Scientist: The target is a Tsi6 domain-containing protein from Gammaproteobacteria: MDYRMLAECSDTAIKKIFQQINDEGSSEVLESIKQQMIFIRDNALEGKNPALALEAGRQFTYGILASREFASPKELELKEYIDKVSRVLDDD

The starting nanobody, numbered sequentially along its chain, is: EVQLVESGGGLVQAGGSLGLSCSASGLTVSDYAMGWYRQAPGKQREFVARIYSLGSTEYADTVKGRFTISRDNAKNTVYLQMNSLKPEDTAVYYCSSVDLNLKRYWGQGTLVTVSS

The predicted pose of the binder on its target:
């Protein structure tokens, strides 16, 4: 896993989520995705696999949330940044 | 410029307690993970405790149950409460964080000596 790339792309996603909140307002979905991106970034910065750092029985939900809830052009643009995080996180 | 300044070190008898502080400037302690590390004479620096941006904590097995990391976001300060101290806990304790360029910052350290 490329922890530097994971930290960089997750931090970029966090910044884009803040921009989305500033532009169109917050929601429970955006707050949940933001918290998951922060968790991924912070673990990546310490060289830890974020998927292994989750509490037992927990899984990331940000992908499902984005796929189900994002529809506007700005939301779909944000989804591209979130999808990049998934590609890096899942890269074996 | 990031600066981390540890304080609270000293001499304590085995079984005693001691609280350390880490004052930060140039970064916000709630934005990134903050950690405590220690280095005994002649040994490599080792991880002690970490508090993540969202508030979860992690401990080395050797200190789990005895040490507690916490922070005060208003004071931009991280703490390490050390209880049930052992001579093996004698070390220089360092506060640390990592930036997005994977550059790790260290304080100057504070000496903790645990006498038997």
């Amino acid at each position: 896993m490329d922890y530097r790339m994971l930290a960089e792309c997750s931090d970029t996603a966090i910044k884009k989520i803040f921009q989305q909140i500033n532009d169109e307002g917050s929601s429970e979905v955006l707050e949940s995705i933001k918290q998951q991106m922060i968790f991924i970034r912070d673990n990546a910065l310490e060289g830890k696999n974020p998927a292994l750092a989750l509490e037992a029985g927990r899984q990331f939900t940000y992908g499902i949330l984005a796929s189900r809830e994002f529809a506007s052009p700005k939301e779909l643009e944000l989804k591209e940044y979130i999808d990049k995080v998934s590609r890096v996180l899942d890269d074996d | 410029e990031v600066q981390l300044v540890e304080s609270g070190g000293g001499l304590v008898q085995a079984g005693g307690s001691l609280g350390l502080s880490c004052s930060a400037s140039g970064l916000t302690v709630s934005d990134y993970a903050m950690g405590w590390y220690r280095q005994a004479p002649g040994k490599q620096r080792e991880f002690v405790a970490r508090i993540y941006s969202l508030g979860s904590t992690e401990y080395a097995d050797t200190v789990k149950g005895r040490f507690t990391i916490s922070r005060d976001n208003a004071k931009n300060t991280v703490y390490l409460q050390m209880n049930s101290l052992k001579p093996e806990d004698t070390a220089v304790y360092y506060c640390s964080s990592v930036d997005l360029n994977l550059k790790r910052y260290w304080g100057q350290g504070t000496l903790v000596t645990v006498s038997s």

Colleague: All the structures and binding effects here are predicted by computation, not measured.

Scientist: What does serine in place of Arg104 do in the binder's CDR3?

Colleague: It is expected to hurt. Arg104 forms a salt bridge with target Glu46, which a short, neutral serine cannot replace.

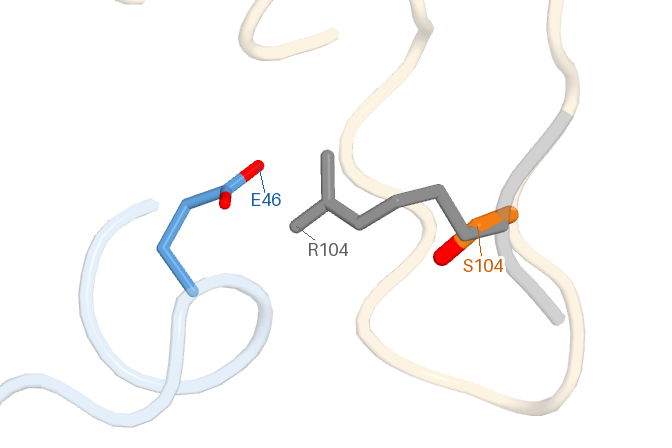
Serine in place of Arg104 near target Glu46, with the old side chain gray, the new one orange and target residues blue. Only one of the repeated predictions is pictured each time, with dashes for its possible hydrogen bonds; a bond that most other predictions lack is treated as absent in the text.

Scientist: And lysine in place of Arg104?

Colleague: The predicted effect is negative too. Lysine keeps the charge, so pairing with target Glu46 may also depend on arginine's reach and its broad, hydrogen-bonding tip.

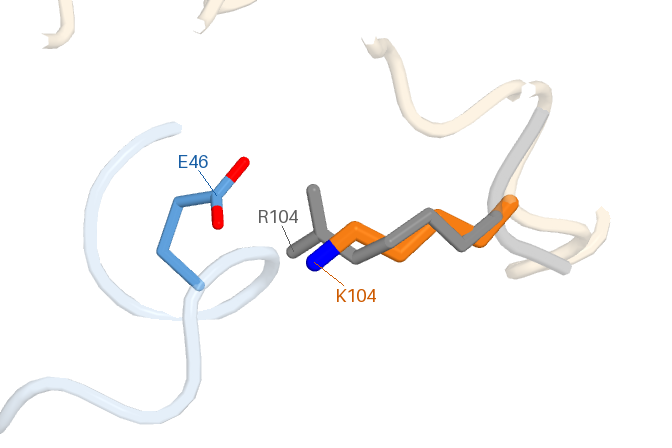
Lysine in place of Arg104, beside target Glu46.

Scientist: What about phenylalanine in place of Leu54, in CDR2?

Colleague: The modelled interface deteriorates. Leu54 rests against Gln35 and Ile38 on a target helix. The variant cannot be placed reliably, but a larger, rigid ring may fit that surface poorly.

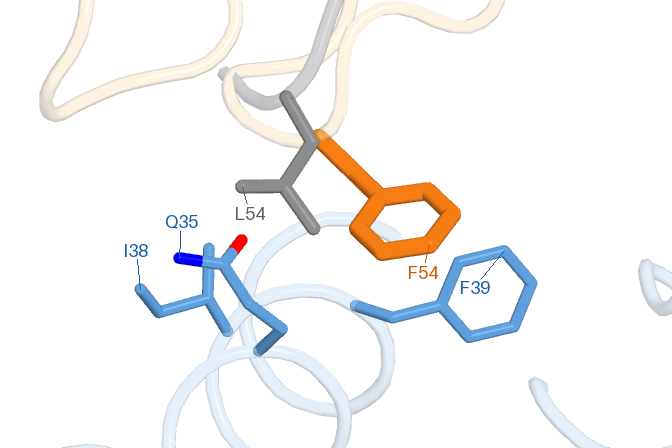
Phenylalanine in place of Leu54, with target Gln35, Ile38 and Phe39.

Scientist: Glutamate in place of Tyr32, in CDR1?

Colleague: That swap is expected to hurt. Tyr32 lies against target Leu45, a hydrophobic side chain that probably suits an aromatic ring better than a carboxylate.

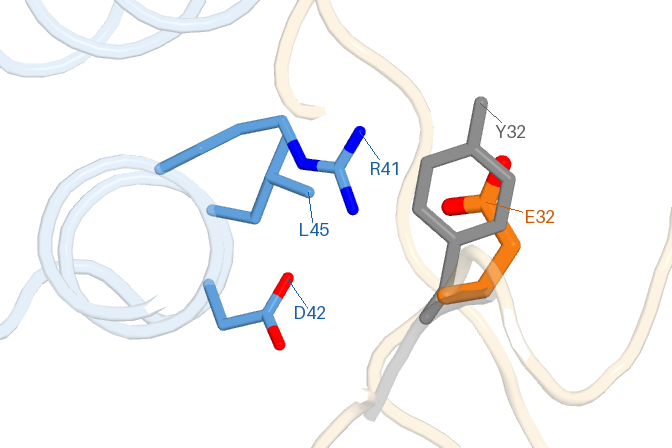
Glutamate in place of Tyr32, with target Arg41, Asp42 and Leu45.

Scientist: Suppose a design has isoleucine in place of Ser53 in CDR2 and glycine in place of Leu102 in CDR3.

Colleague: The predicted effect is negative. Ser53 makes a backbone hydrogen bond with target Asp42, while Leu102 leans on target Arg4 and Leu45. Isoleucine might crowd that bond, and glycine has no side chain to pack, so either could be responsible.

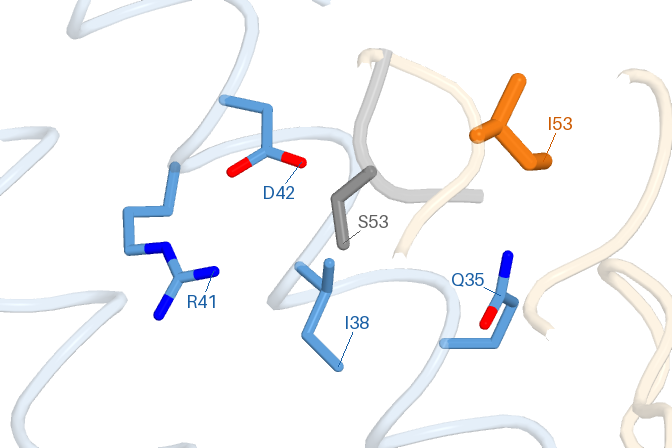
Isoleucine in place of Ser53, with target Gln35, Ile38, Arg41 and Asp42.

Scientist: How does asparagine in place of Asp99 fare, in CDR3?

Colleague: It is expected to help, and this design becomes the current lead. Both residues only graze target Leu45, so the contacts don't explain the gain. Shedding a negative charge might suit this rather acidic site.

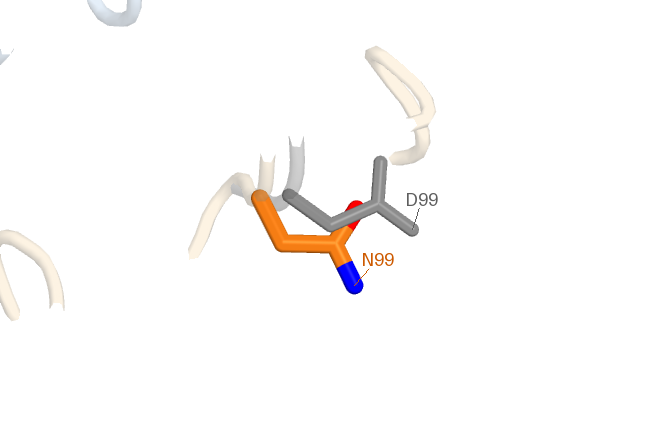
Asparagine in place of Asp99, with no target residue near enough to draw.

Scientist: What about phenylalanine in place of Asn99, plus isoleucine in place of neighboring Leu100?

Colleague: The modelled interface deteriorates sharply. In the current lead, Asn99 hardly meets the target, but Leu100 nestles against target Asp11, Arg41 and Leu45. Either a bulky ring or isoleucine's branching near the backbone could distort the loop.

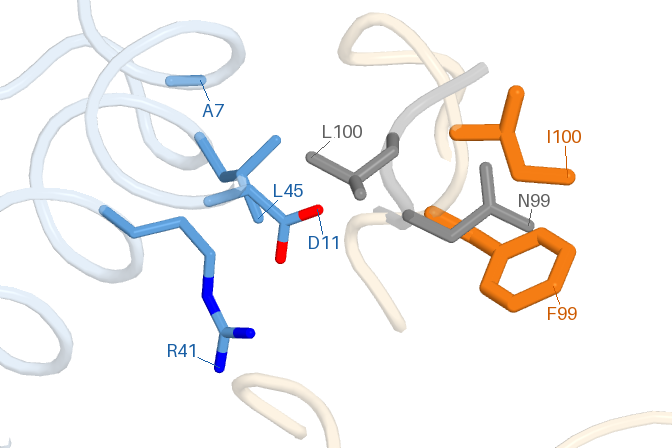
Phenylalanine in place of Asn99 and isoleucine in place of Leu100, with target Ala7, Asp11, Arg41 and Leu45.

Scientist: And in the same loop, glycine in place of Val98 with phenylalanine in place of Leu100?

Colleague: The predicted effect is strongly negative. Val98 only brushes target Leu45 and Glu46, yet glycine could loosen the loop, and phenylalanine may overfill leucine's space. This design and the previous one both alter Leu100, but neither isolates it.

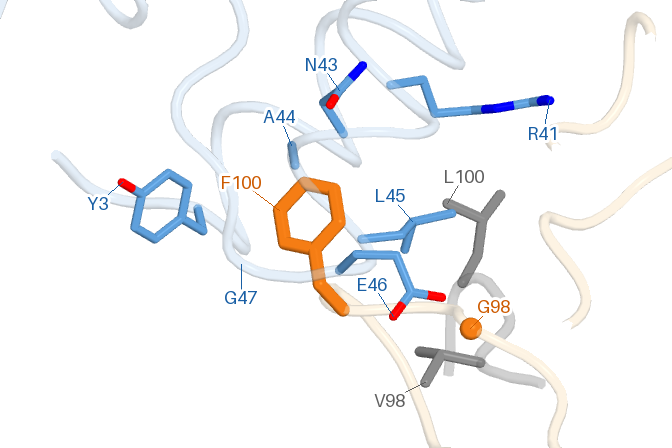
Glycine in place of Val98 and phenylalanine in place of Leu100, with target residues including Arg41, Leu45 and Glu46.

Scientist: What about valine in place of Asp31, in CDR1, with tryptophan in place of Val98?

Colleague: The modelled interface improves greatly, and both swaps join Asn99 in the current lead. Position 31 keeps its backbone hydrogen bond with target Arg41. Trp98 reaches where valine scarcely does, covering target Leu45 and hydrogen-bonding to Glu46, a natural job for a broad ring bearing an NH.

Nearby, binder Leu100 loses its packing against target Asp11 and Leu45. Binder Leu102 trades packing against target Arg4 for a backbone hydrogen bond with it, and picks up target Ala7 and Glu8. Tryptophan's contacts are suggestive, but the credit cannot be divided between the swaps.

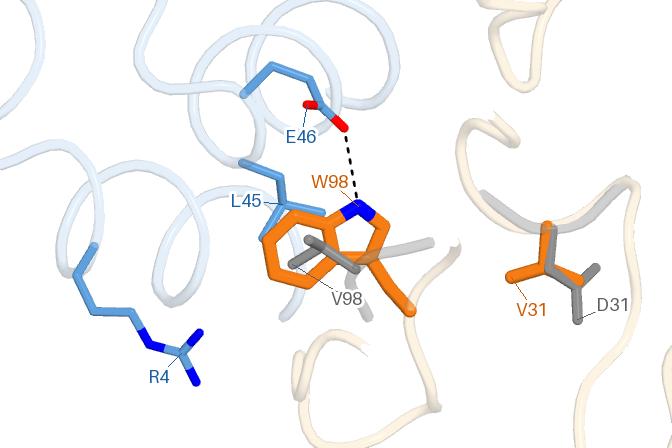
Valine in place of Asp31 and tryptophan in place of Val98, with target Arg4, Leu45 and Glu46.

Scientist: Glutamate in place of Arg50, in CDR2?

Colleague: It is expected to hurt badly. Arg50 presses against target Glu46 and forms a salt bridge with it, despite the like charge of target Lys48 nearby. Glutamate might suit that lysine, but repulsion from Glu46 probably outweighs any benefit.

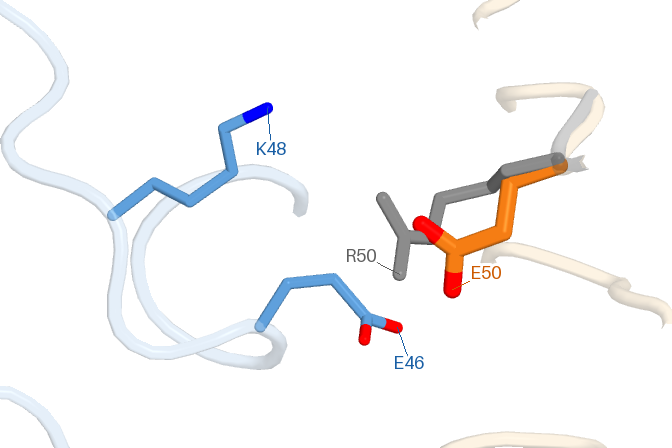
Glutamate in place of Arg50, with target Glu46 and Lys48.

Scientist: What does arginine in place of Trp98 do?

Colleague: The predicted effect is large and negative. Arginine could in principle pair with target Glu46, but it probably cannot reproduce the ring's combination of a hydrogen bond there and hydrophobic contact with target Leu45.

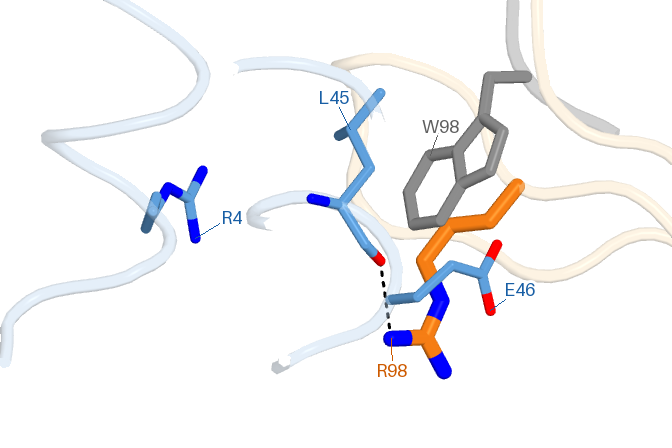
Arginine in place of Trp98, with target Arg4, Leu45 and Glu46.

Scientist: How about aspartate in place of Val31, together with isoleucine in place of Leu102?

Colleague: The modelled interface deteriorates markedly. In earlier designs, both residues at 31 make the backbone bond with target Arg41. Leu102 bonds with target Arg4 and fits against Ala7, Glu8, Asp11 and Leu45, so different branching could disturb that fit. The restored negative charge at 31 may also contribute.

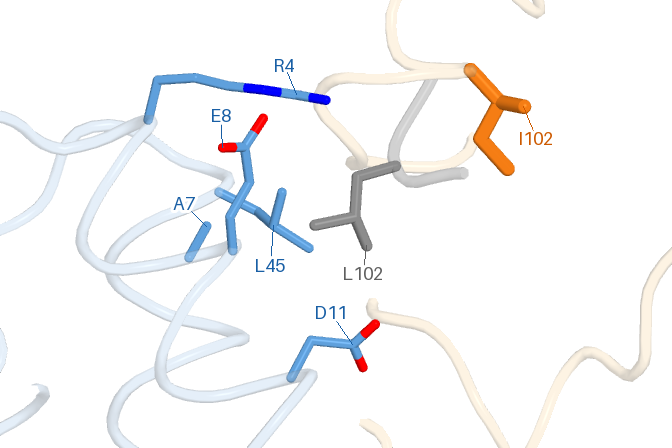
Isoleucine in place of Leu102, with target Arg4, Ala7, Glu8, Asp11 and Leu45.

Scientist: And arginine in place of Ser53 with phenylalanine in place of Leu54?

Colleague: Together they are expected to hurt severely. In the current lead, Ser53 has its backbone bond with target Asp42, and Leu54 meets target Gln35, Ile38 and Phe39. Larger side chains may crowd this stretch. Phenylalanine alone is unfavorable in the starting design, but arginine's share is unknown.

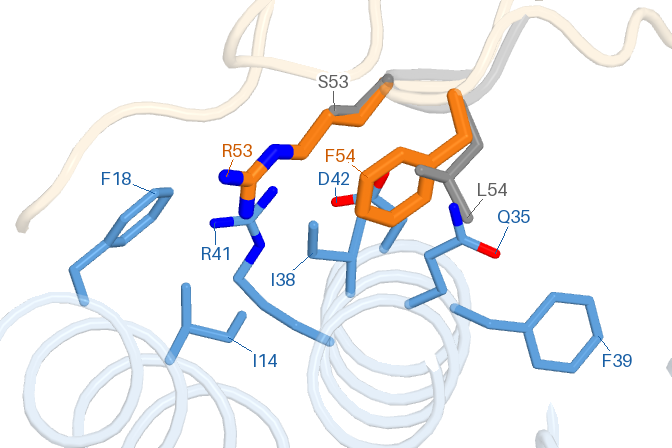
Arginine in place of Ser53 and phenylalanine in place of Leu54, with target residues including Gln35, Ile38, Phe39 and Asp42.

Scientist: Proline in place of Ala33, in CDR1?

Colleague: The predicted effect is positive, so the current lead gains Pro33. Alanine just skims target Asp42 and Glu46, whereas proline's ring settles against both and may also stiffen the loop. Binder Ser53 adds a hydrogen bond to target Asp42, although binder Tyr32 loses its packing against target Leu45.

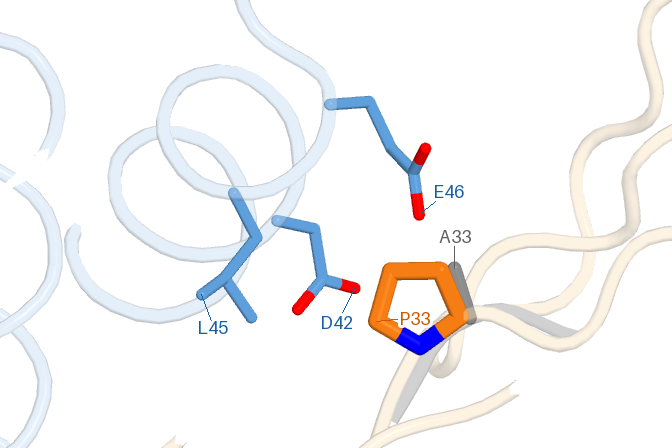
Proline in place of Ala33, with target Asp42, Leu45 and Glu46.

Scientist: What about valine in place of Tyr52, in CDR2?

Colleague: That is expected to hurt. Both residues sit against target Asp42, so the cost may be indirect: target Glu46 loses its packing with binder Pro33 and its hydrogen bond with binder Trp98. New contacts from binder Tyr32, Pro33 and Leu100 to target Asp11, Leu45 and Lys15, respectively, apparently don't compensate.

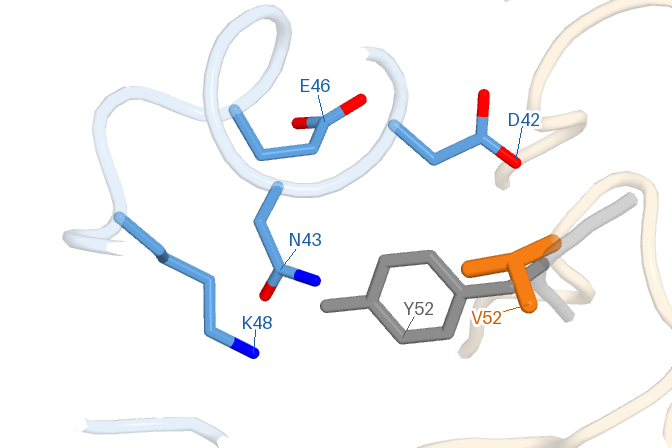
Valine in place of Tyr52, with target Asp42, Asn43, Glu46 and Lys48.

Scientist: And phenylalanine in place of Asn101, in CDR3?

Colleague: The modelled interface deteriorates greatly. Asn101 makes a backbone hydrogen bond with target Arg4. Such a bond need not depend on the side chain, so it doesn't explain the loss. Perhaps asparagine permits a loop shape that phenylalanine disfavors.

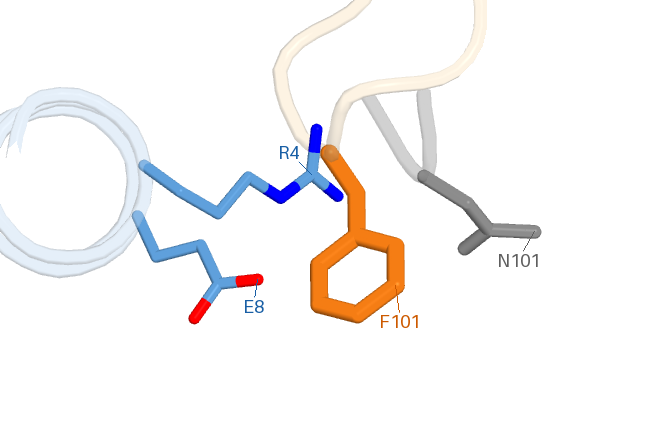
Phenylalanine in place of Asn101, with target Arg4 and Glu8.

Scientist: Which design comes out best overall?

Colleague: The one carrying Val31, Pro33, Trp98 and Asn99. It is predicted to be far better than the start, with a confidently modelled interface: EVQLVESGGGLVQAGGSLGLSCSASGLTVSVYPMGWYRQAPGKQREFVARIYSLGSTEYADTVKGRFTISRDNAKNTVYLQMNSLKPEDTAVYYCSSWNLNLKRYWGQGTLVTVSS

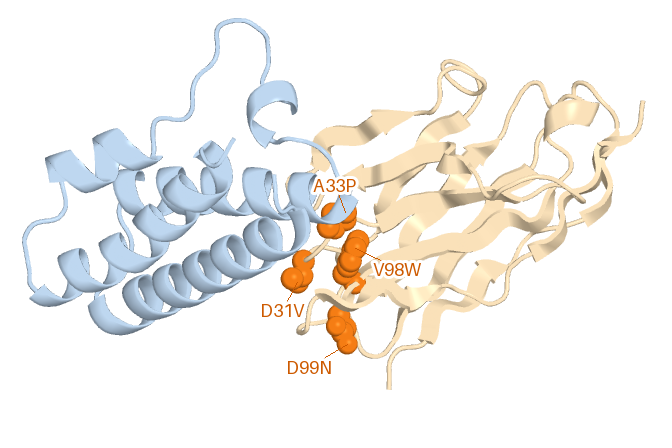
The whole final complex, with the target pale blue, the binder pale orange and side chains that differ from the start as orange spheres.

Scientist: So what does this target want from a binder?

Colleague: The predictions favor surrounding target Glu46, with salt bridges from binder Arg50 and Arg104, hydrogen bonds from Trp98 and framework Tyr37, and packing from Pro33. They also favor hydrophobic cover for target Leu45, supplied by binder Trp98 and Leu102.

Around target Asp42, the preferred binder has aromatic Tyr52 and small, polar Ser53, with aliphatic Leu54 against target Gln35 and Ile38. Binder Glu58 pairs with target Lys48, and binder Tyr32 hydrogen-bonds to target Asp11. Backbone bonds link binder Val31 to target Arg41, and binder Asn101 and Leu102 to target Arg4. Neutral asparagine is preferred to aspartate at binder position 99.

In the binder, the predictions argue against serine or lysine at 104, glutamate at 32 or 50, arginine at 98, valine at 52, and phenylalanine at 54 or 101. Changing Ser53, Leu100 or Leu102 also looks risky, though that evidence comes only from paired swaps. Most unfavorable designs lack a dependable modelled placement on the target, so the reasons for their losses remain inferences.